The starting design is a nanobody lying across a DUF6916 domain-containing protein from Mesorhizobium, or possibly one domain of that protein. Every structure and binding outcome here comes from computer prediction, not from experiment.

Target: MASVSDFEQGQTFTIEAGGRQIPLELSAVKPIAASPRPGGGFSLLFKGPRDIALPQATYLFTGESGSHEIFIVPVAADATGRLYEAVFN

Starting nanobody: EVQLQESGGGLVQAGGSLRLSCAASGRTSSIFIVGWFRQAPGKEREFVAEIFLDNGYTYYADSVKGRFTISRDNAKNTVYLQMNSLKPEDTAVYYCAAFTTDRIGDYYWGQGTQVTVSS

The predicted pose of the binder on its target:
């Protein structure tokens, strides 16, 4: 089970989708108030390339210290990239 | 397969308004984002606006924020771009684009519709 301690802002993960290796940067880790999750709930904000849009789905995130299956939802975009949120609550 | 057809382009005076439509057909249930792009003569195609069909979230390029509004009518499989306070710099061919769950990393594109804003 994933813990907030498994994640640190600035980490880069890779996912494979559509035959492509897509880098996502963990840009924020935020606590969730009043969560029923043991140890507290949290959310992750990932930033990916501007030119590739990922659908809402579970992806295998591979980082330097291991892999996680993470469900993400596209939530925003800006000139530098696209933002996806994962919620662990 | 998804097909996209733009309409609503034309000639308009600066300060005027136009509403573009993007009608989707084919496997429309696979579409999760519809966006608008534009390309002026001699320039690269640039992002204008997009809408996430799952949650309704919208995003706009800074150059059009406050003037353009993207919206959708799910019953008609149609996305709209309301363009207000048009400027000569908005002159371009406007393209509708769709991201689909079955074609990650590739867009489906419409044929484009010309918008010309005269001074």
């Amino acid at each position: 089970m994933a813990s907030v301690s498994d994640f640190e802002q600035g980490q880069t993960f890779t996912i494979e989708a559509g035959g492509r290796q897509i880098p996502l940067e963990l840009s924020a880790v935020k606590p969730i108030a009043a969560s029923p999750r043991p140890g507290g709930g949290f959310s992750l904000l990932f930033k990916g390339p501007r030119d590739i849009a990922l659908p809402q789905a579970t992806y295998l995130f591979t980082g330097e210290s291991g892999s996680h299956e993470i469900f993400i939802v596209p939530v925003a975009a800006d000139a530098t990239g696209r933002l996806y949120e994962a919620v662990f609550n | 397969e998804v097909q996209l057809q733009e309409s609503g382009g034309g000639l308009v005076q600066a300060g005027g308004s136009l509403r573009l439509s993007c009608a989707a057909s084919g496997r429309t249930s696979s579409i999760f984002i519809v966006g608008w792009f534009r390309q002026a003569p001699g320039k690269e195609r640039e992002f204008v606006a997009e809408i996430f069909l799952d949650n309704g979230y919208t995003y706009y390029a800074d150059s059009v924020k406050g003037r353009f509004t993207i919206s959708r009518d799910n019953a008609k499989n149609t996305v709209y771009l309301q363009m207000n306070s048009l400027k000569p710099e908005d002159t371009a061919v406007y393209y509708c684009a769709a991201f689909t769950t079955d074609r990650i990393g590739d867009y489906y594109w419409g044929q484009g519709t010309q918008v010309t804003v005269s001074s």

Numbering runs sequentially along each chain, with no antibody scheme. The binder's CDR2 follows the target from Pro74 to Ala79, and its Glu50 pairs with target Arg82. CDR1 and CDR3 cover the target loop around Ala53 and Pro55, with CDR3 also reaching target Ala17 to Arg20. Every swap is in the binder, and each mutant is compared with the parent sequence, the best design so far.

Q: Asp54 in CDR2 only grazes target Gln56. What is the expected effect of Asp54→Tyr?

A: Binding is likely much improved, and this becomes the parent sequence. The tyrosine rests on Gln56, while binder Phe32 and Phe52 add packing along target Pro74 to Ala76. A broad ring probably suits this uncharged patch better than a short acid.

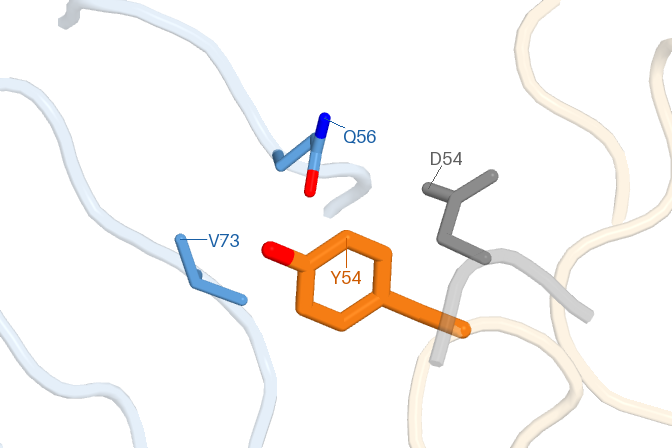
Asp54→Tyr beside target Gln56 and Val73, with the old side chain gray, the new one orange and target residues blue. In every panel, a dashed line is a polar contact in that particular model; a bond that most other predictions lack is treated as absent in the text.

Q: Phe52 in CDR2 covers target Pro74 to Ala77, and Ile104 in CDR3 touches target Ala17 and Pro55. Is binding impaired by Phe52→Glu + Ile104→Tyr?

A: Yes, severely, the prediction says. Tyr104 keeps the isoleucine's contacts, but Glu52 hardly reaches the target. A charge beside that nonpolar strand is the likelier problem, though neither swap is tried alone.

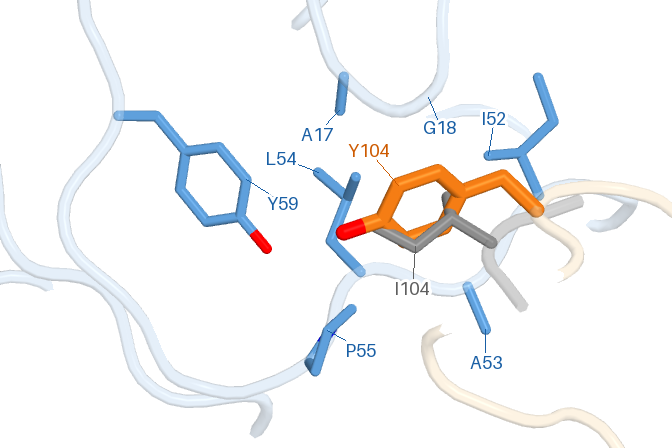
Ile104→Tyr among target Ala17, Gly18 and Ile52 to Pro55.

Q: Tyr57 in CDR2 lies against target Ala76 and hydrogen-bonds to the backbone of Ala77. Could you say whether Tyr57→Leu is favourable?

A: It is predicted to be very unfavourable. Leucine shifts to target Val75, and its side chain cannot hydrogen-bond, so hydrophobicity alone seems insufficient here.

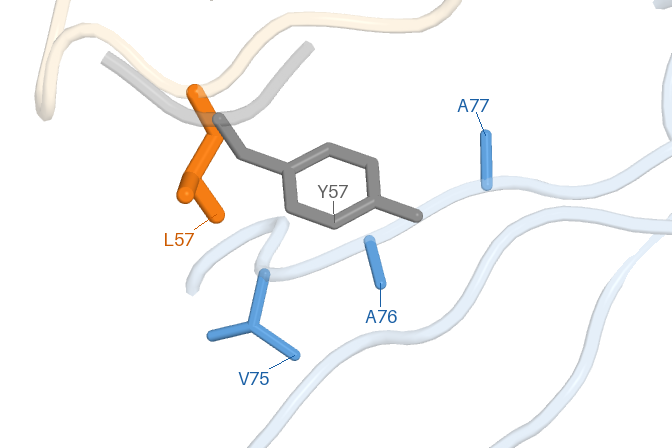
Tyr57→Leu beside target Val75, Ala76 and Ala77.

Q: Tyr54 rests on target Gln56, and Phe99 in CDR3 on target Ile52 and Ala53. Would Tyr54→Trp + Phe99→Tyr strengthen the grip?

A: Yes, in the model, and both swaps enter the parent sequence. Trp54 meets target Val73 and hydrogen-bonds to the Pro74 backbone. Tyr99 keeps Ala53 and bonds to the target's Asp51 backbone. Either ring may help by offering a donor to exposed backbone.

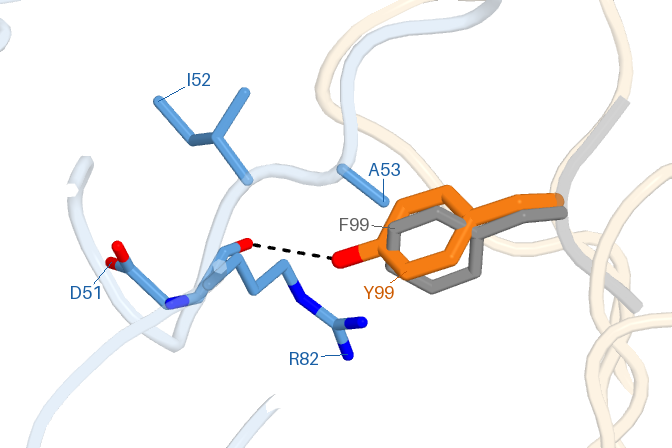
Phe99→Tyr near target Asp51, Ile52 and Ala53.

Q: Trp54 and Tyr99 hold those contacts, while Arg103 in CDR3 has no steady partner. Is Trp54→Tyr + Tyr99→Gln + Arg103→Glu tighter, looser or the same?

A: Looser, by prediction. Tyr54 returns to target Gln56, Gln99 only brushes target Ala53, and Glu103 finds no partner. Losing the ring at 99 is a plausible cause.

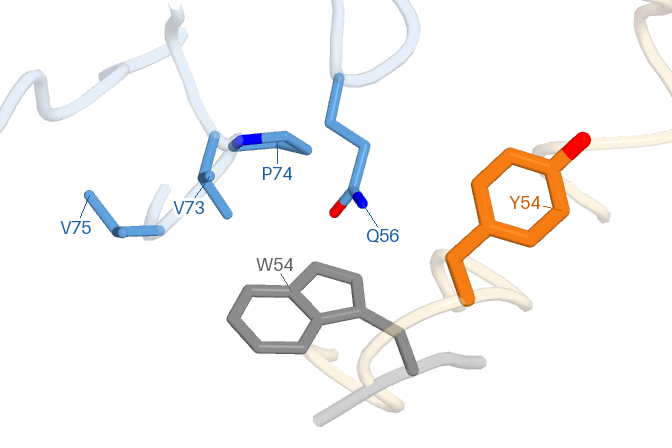
Trp54→Tyr near target Gln56 and Val73 to Val75.

Q: Phe32 in CDR1 covers target Ala53 to Pro55, Asn55 skims target Pro74 and Val75, and Tyr99 meets target Asp51 and Ala53. How should Phe32→Gly + Asn55→Thr + Tyr99→Val compare?

A: Binding is likely much impaired. Val99 still touches the target loop, but Gly32 and Thr55 make only glancing contact. Removing both rings probably leaves that loop poorly covered.

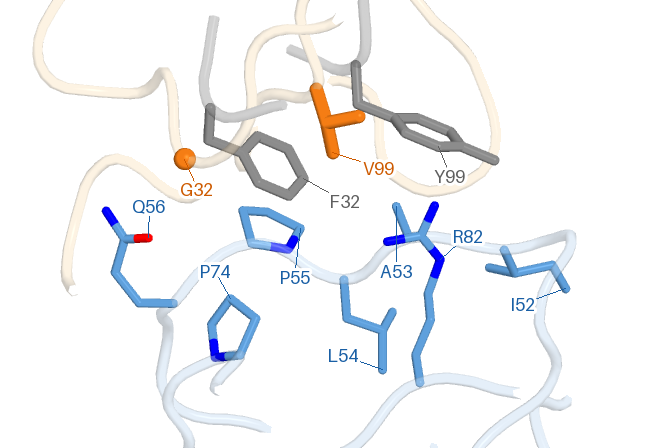
Tyr99→Val and Phe32→Gly around target Ile52 to Gln56.

Q: Phe52 and Tyr57 together cover target Pro74 to Ala77. Does binding suffer with Phe52→Pro + Tyr57→Arg?

A: Yes, it is expected to suffer badly. Pro52 has no steady contact, and Arg57 just grazes target Val75. Neither replaces the lost packing, and proline may also distort CDR2.

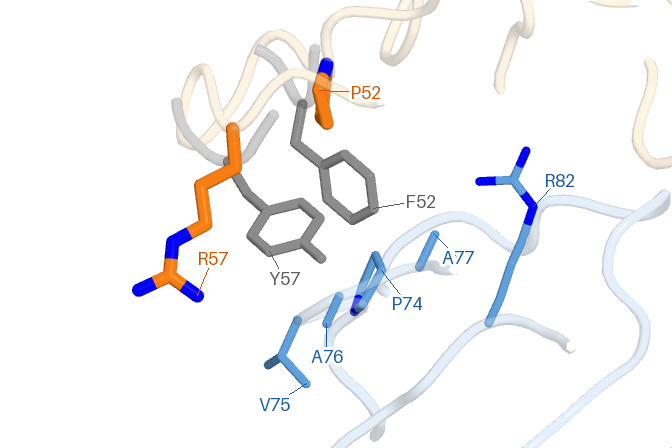
Phe52→Pro and Tyr57→Arg along target Pro74 to Ala77.

Q: Ile33 in CDR1 lightly touches target Ala53 and Arg82, and Trp54 engages target Val73 and Pro74. Might Ile33→Leu + Trp54→Tyr be a favourable change?

A: No, it is computed to be strongly unfavourable. Leu33 touches as lightly as before, Tyr54 has no steady contact, and Phe52 slips off target Val75 and Ala76. Tyr54 has served in an earlier parent sequence, so suspicion leans toward Leu33.

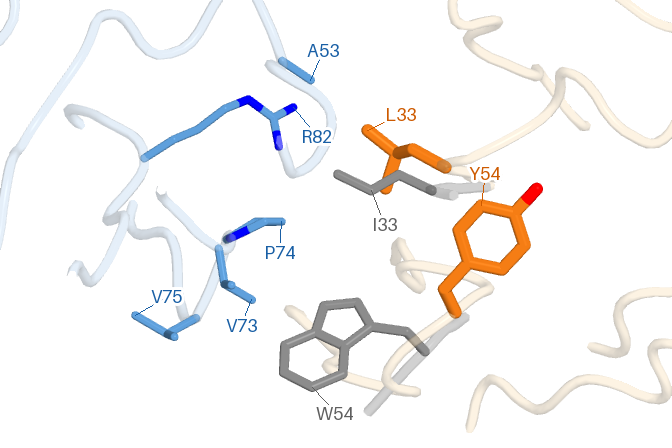
Trp54→Tyr and Ile33→Leu near target Ala53, Val73, Pro74 and Arg82.

Q: Tyr99 meets target Asp51 and Ala53, and Arg103 has no lasting contact. Would Tyr99→Gln + Arg103→Glu, with Trp54 kept, firm up the hold?

A: No, the predicted hold weakens greatly. Gln99 loses the backbone bond and most of the packing, and Trp54 moves from target Val73 to Pro55. Glu103 remains unpaired, so contacts do not reveal its part.

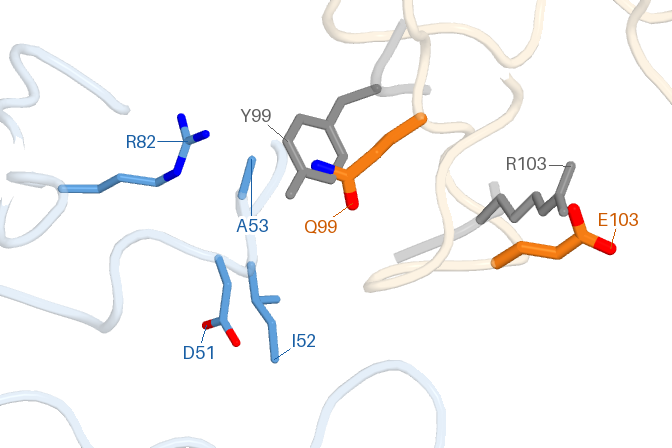
Tyr99→Gln and Arg103→Glu, with target Asp51 to Ala53 and Arg82.

Q: Ile33 brushes target Ala53 and Arg82, and Thr101 in CDR3 sits on target Pro55. What is the verdict on Ile33→Leu + Thr101→Glu?

A: Much looser, as modelled. Both positions keep their contacts, yet Phe52 loses packing and Trp54 loses its backbone bond. The damage appears indirect.

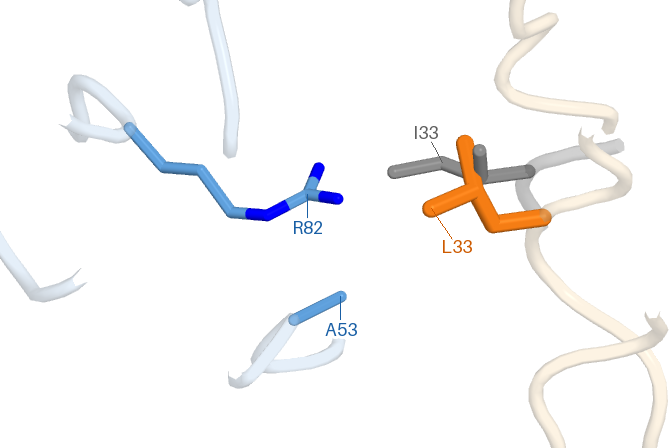
Ile33→Leu beside target Ala53 and Arg82.

Q: Tyr99 bonds to target Asp51 and leans on Ala53. What should we expect from Tyr99→Gln alone?

A: Binding is likely impaired. Glutamine scarcely touches Ala53 and loses the bond, suggesting that a flexible amide cannot stand in for the ring. The drop is smaller than with Arg103→Glu added, so that charge reversal may carry its own cost.

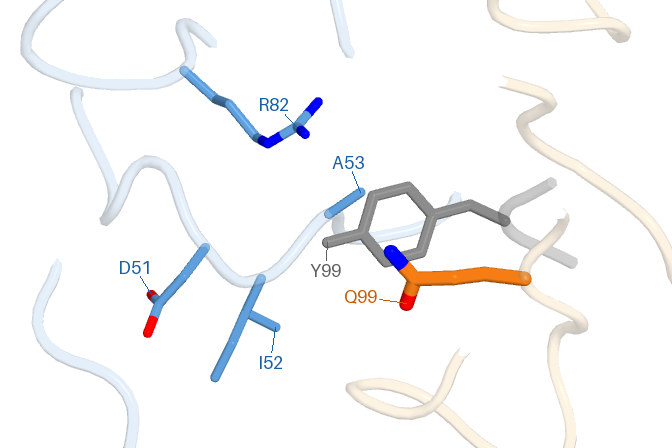
Tyr99→Gln near target Asp51, Ile52 and Ala53.

Q: In CDR2, Glu50 forms salt bridges with target Arg50 and Arg82, Asn55 skims target Pro74 and Val75, and Tyr59 touches target Arg50 and Ala77 to Ala79. Is binding impaired by Glu50→Asp + Asn55→Trp + Tyr59→Thr?

A: Yes, heavily by prediction, and the model finds no reliable placement for the binder. A shorter acid may miss the arginines and threonine may cover too little, but blame cannot be assigned.

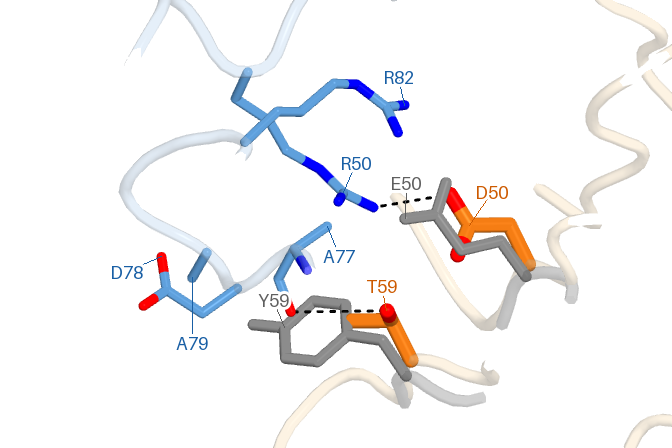
Tyr59→Thr and Glu50→Asp with target Arg50, Ala77 to Ala79 and Arg82.

Q: Thr101 rests on target Pro55. Would you call Thr101→Glu by itself favourable?

A: It is predicted to be about neutral, and the parent sequence stays. Glutamate also rests on Pro55, perhaps using its carbon stem while the charge faces water.

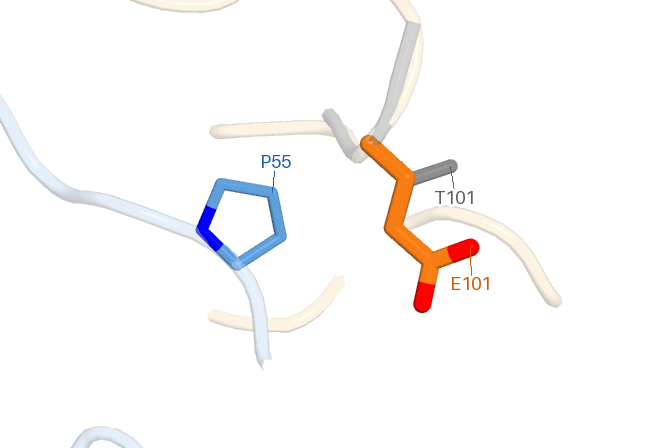
Thr101→Glu against target Pro55.

Q: Ile33 makes only faint contact with target Ala53 and Arg82. Would Ile33→Leu alone strengthen the grip?

A: No, the computed grip weakens sharply, enough to account for both earlier Leu33 mutants. Its own contacts look unchanged, but Phe52 leaves target Val75 and Ala76, and Trp54 loses its bond to Pro74. Isoleucine's branching may help position CDR2.

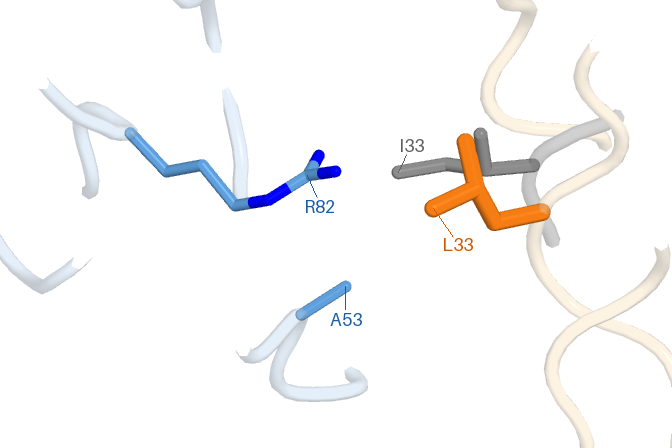
Ile33→Leu with target Ala53 and Arg82.

Q: Phe52 covers target Pro74 to Ala76, Trp54 engages target Val73 and Pro74, and Tyr107 in CDR3 grazes target Arg82. Is Phe52→Asn + Trp54→Tyr + Tyr107→His tighter, looser or unchanged?

A: Tighter, the model says, and all three join the parent sequence. Asn52 hydrogen-bonds to the Pro74 backbone. Tyr54 nestles against target Pro55, Gln56 and Pro74 and bonds to the Gln56 backbone. His107 has no steady contact, and Tyr99 loses its Asp51 bond. Unlike glutamate or proline, asparagine can donate a hydrogen bond, and it may leave room for Tyr54, though no swap can be credited separately.

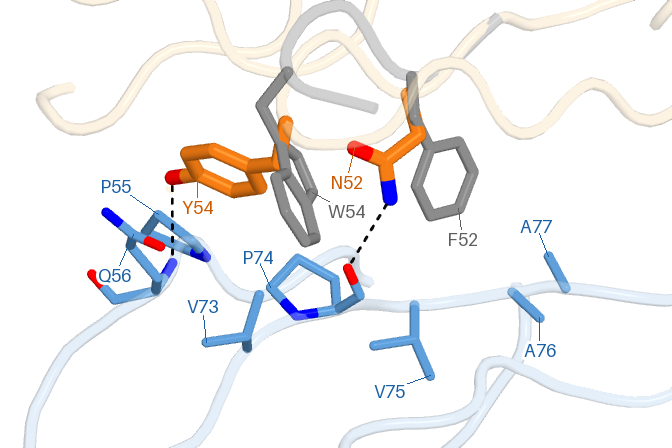
Trp54→Tyr and Phe52→Asn among target Pro55, Gln56 and Val73 to Ala77.

Q: Ile33 brushes target Ala53 and Arg82, Asn55 now bonds to the target's Val75 backbone, and Thr101 touches target Pro55. What is expected of Ile33→Leu + Asn55→Gly + Thr101→Tyr?

A: Binding is likely impaired. Tyr101 keeps Pro55, but Gly55 loses contact, and the backbone bonds made by Asn52 and Tyr54 disappear. Leu33 or the missing amide could be unsettling CDR2.

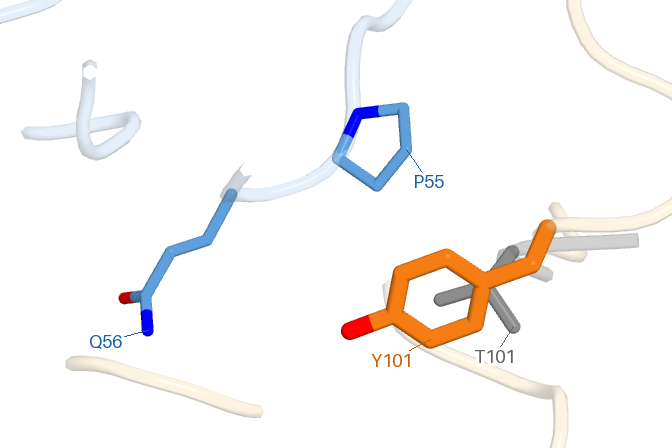
Thr101→Tyr beside target Pro55 and Gln56.

Q: Tyr59 lies on target Arg50 and Ala77 to Ala79, bonding to the Ala79 backbone. Does Tyr59→Arg harm binding?

A: Yes, the predicted harm is large, and no dependable binding arrangement emerges. Arginine probably forfeits the ring's packing while bringing positive charge near target Arg50 and Arg82.

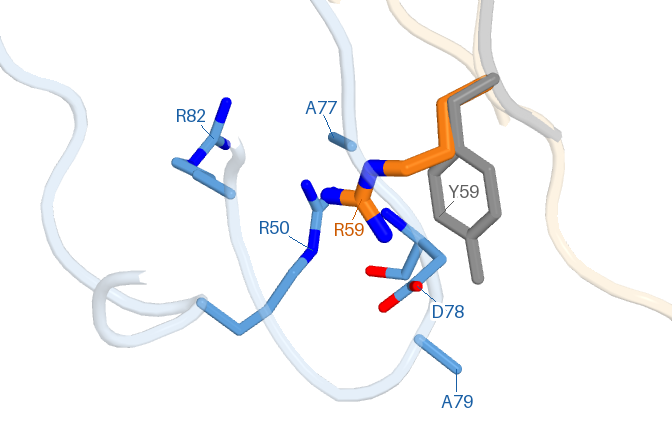
Tyr59→Arg, overlaid on the parent sequence's pose, near target Arg50, Ala77 to Ala79 and Arg82.

The best design overall carries Phe52→Asn + Asp54→Tyr + Phe99→Tyr + Tyr107→His. It is predicted to bind far better than the start, with a confidently modelled interface.

Final nanobody: EVQLQESGGGLVQAGGSLRLSCAASGRTSSIFIVGWFRQAPGKEREFVAEINLYNGYTYYADSVKGRFTISRDNAKNTVYLQMNSLKPEDTAVYYCAAYTTDRIGDHYWGQGTQVTVSS

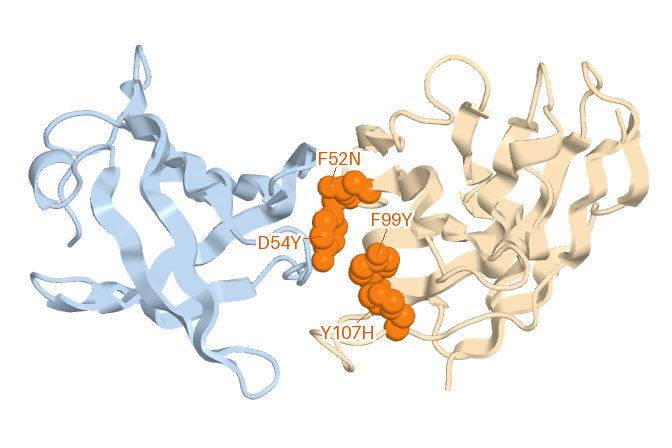
The final complex, with the target pale blue, the binder pale orange and side chains that differ from the start as orange spheres.

For this target, the predictions favor a CDR2 that combines ring packing with hydrogen bonds to exposed backbone. That means tyrosines at binder positions 57 and 59 along target Ala76 to Ala79, a large aromatic at 54, and, alongside Tyr54, asparagines at 52 and 55 facing target Pro74 and Val75. Binder Glu50 supplies the acid for target Arg50 and Arg82. Rings at binder 32 and 99 cover the target's Ala53 loop, while Ile104 and Gly105 meet target Ala17 to Arg20. Binder position 101 accepts threonine or glutamate.

The predictions disfavor leucine at 33 or 57, arginine at 59 and glutamine at 99. Glutamate or proline at 52, glycine at 32 and glutamate at 103 also look risky, though they appear only alongside other swaps.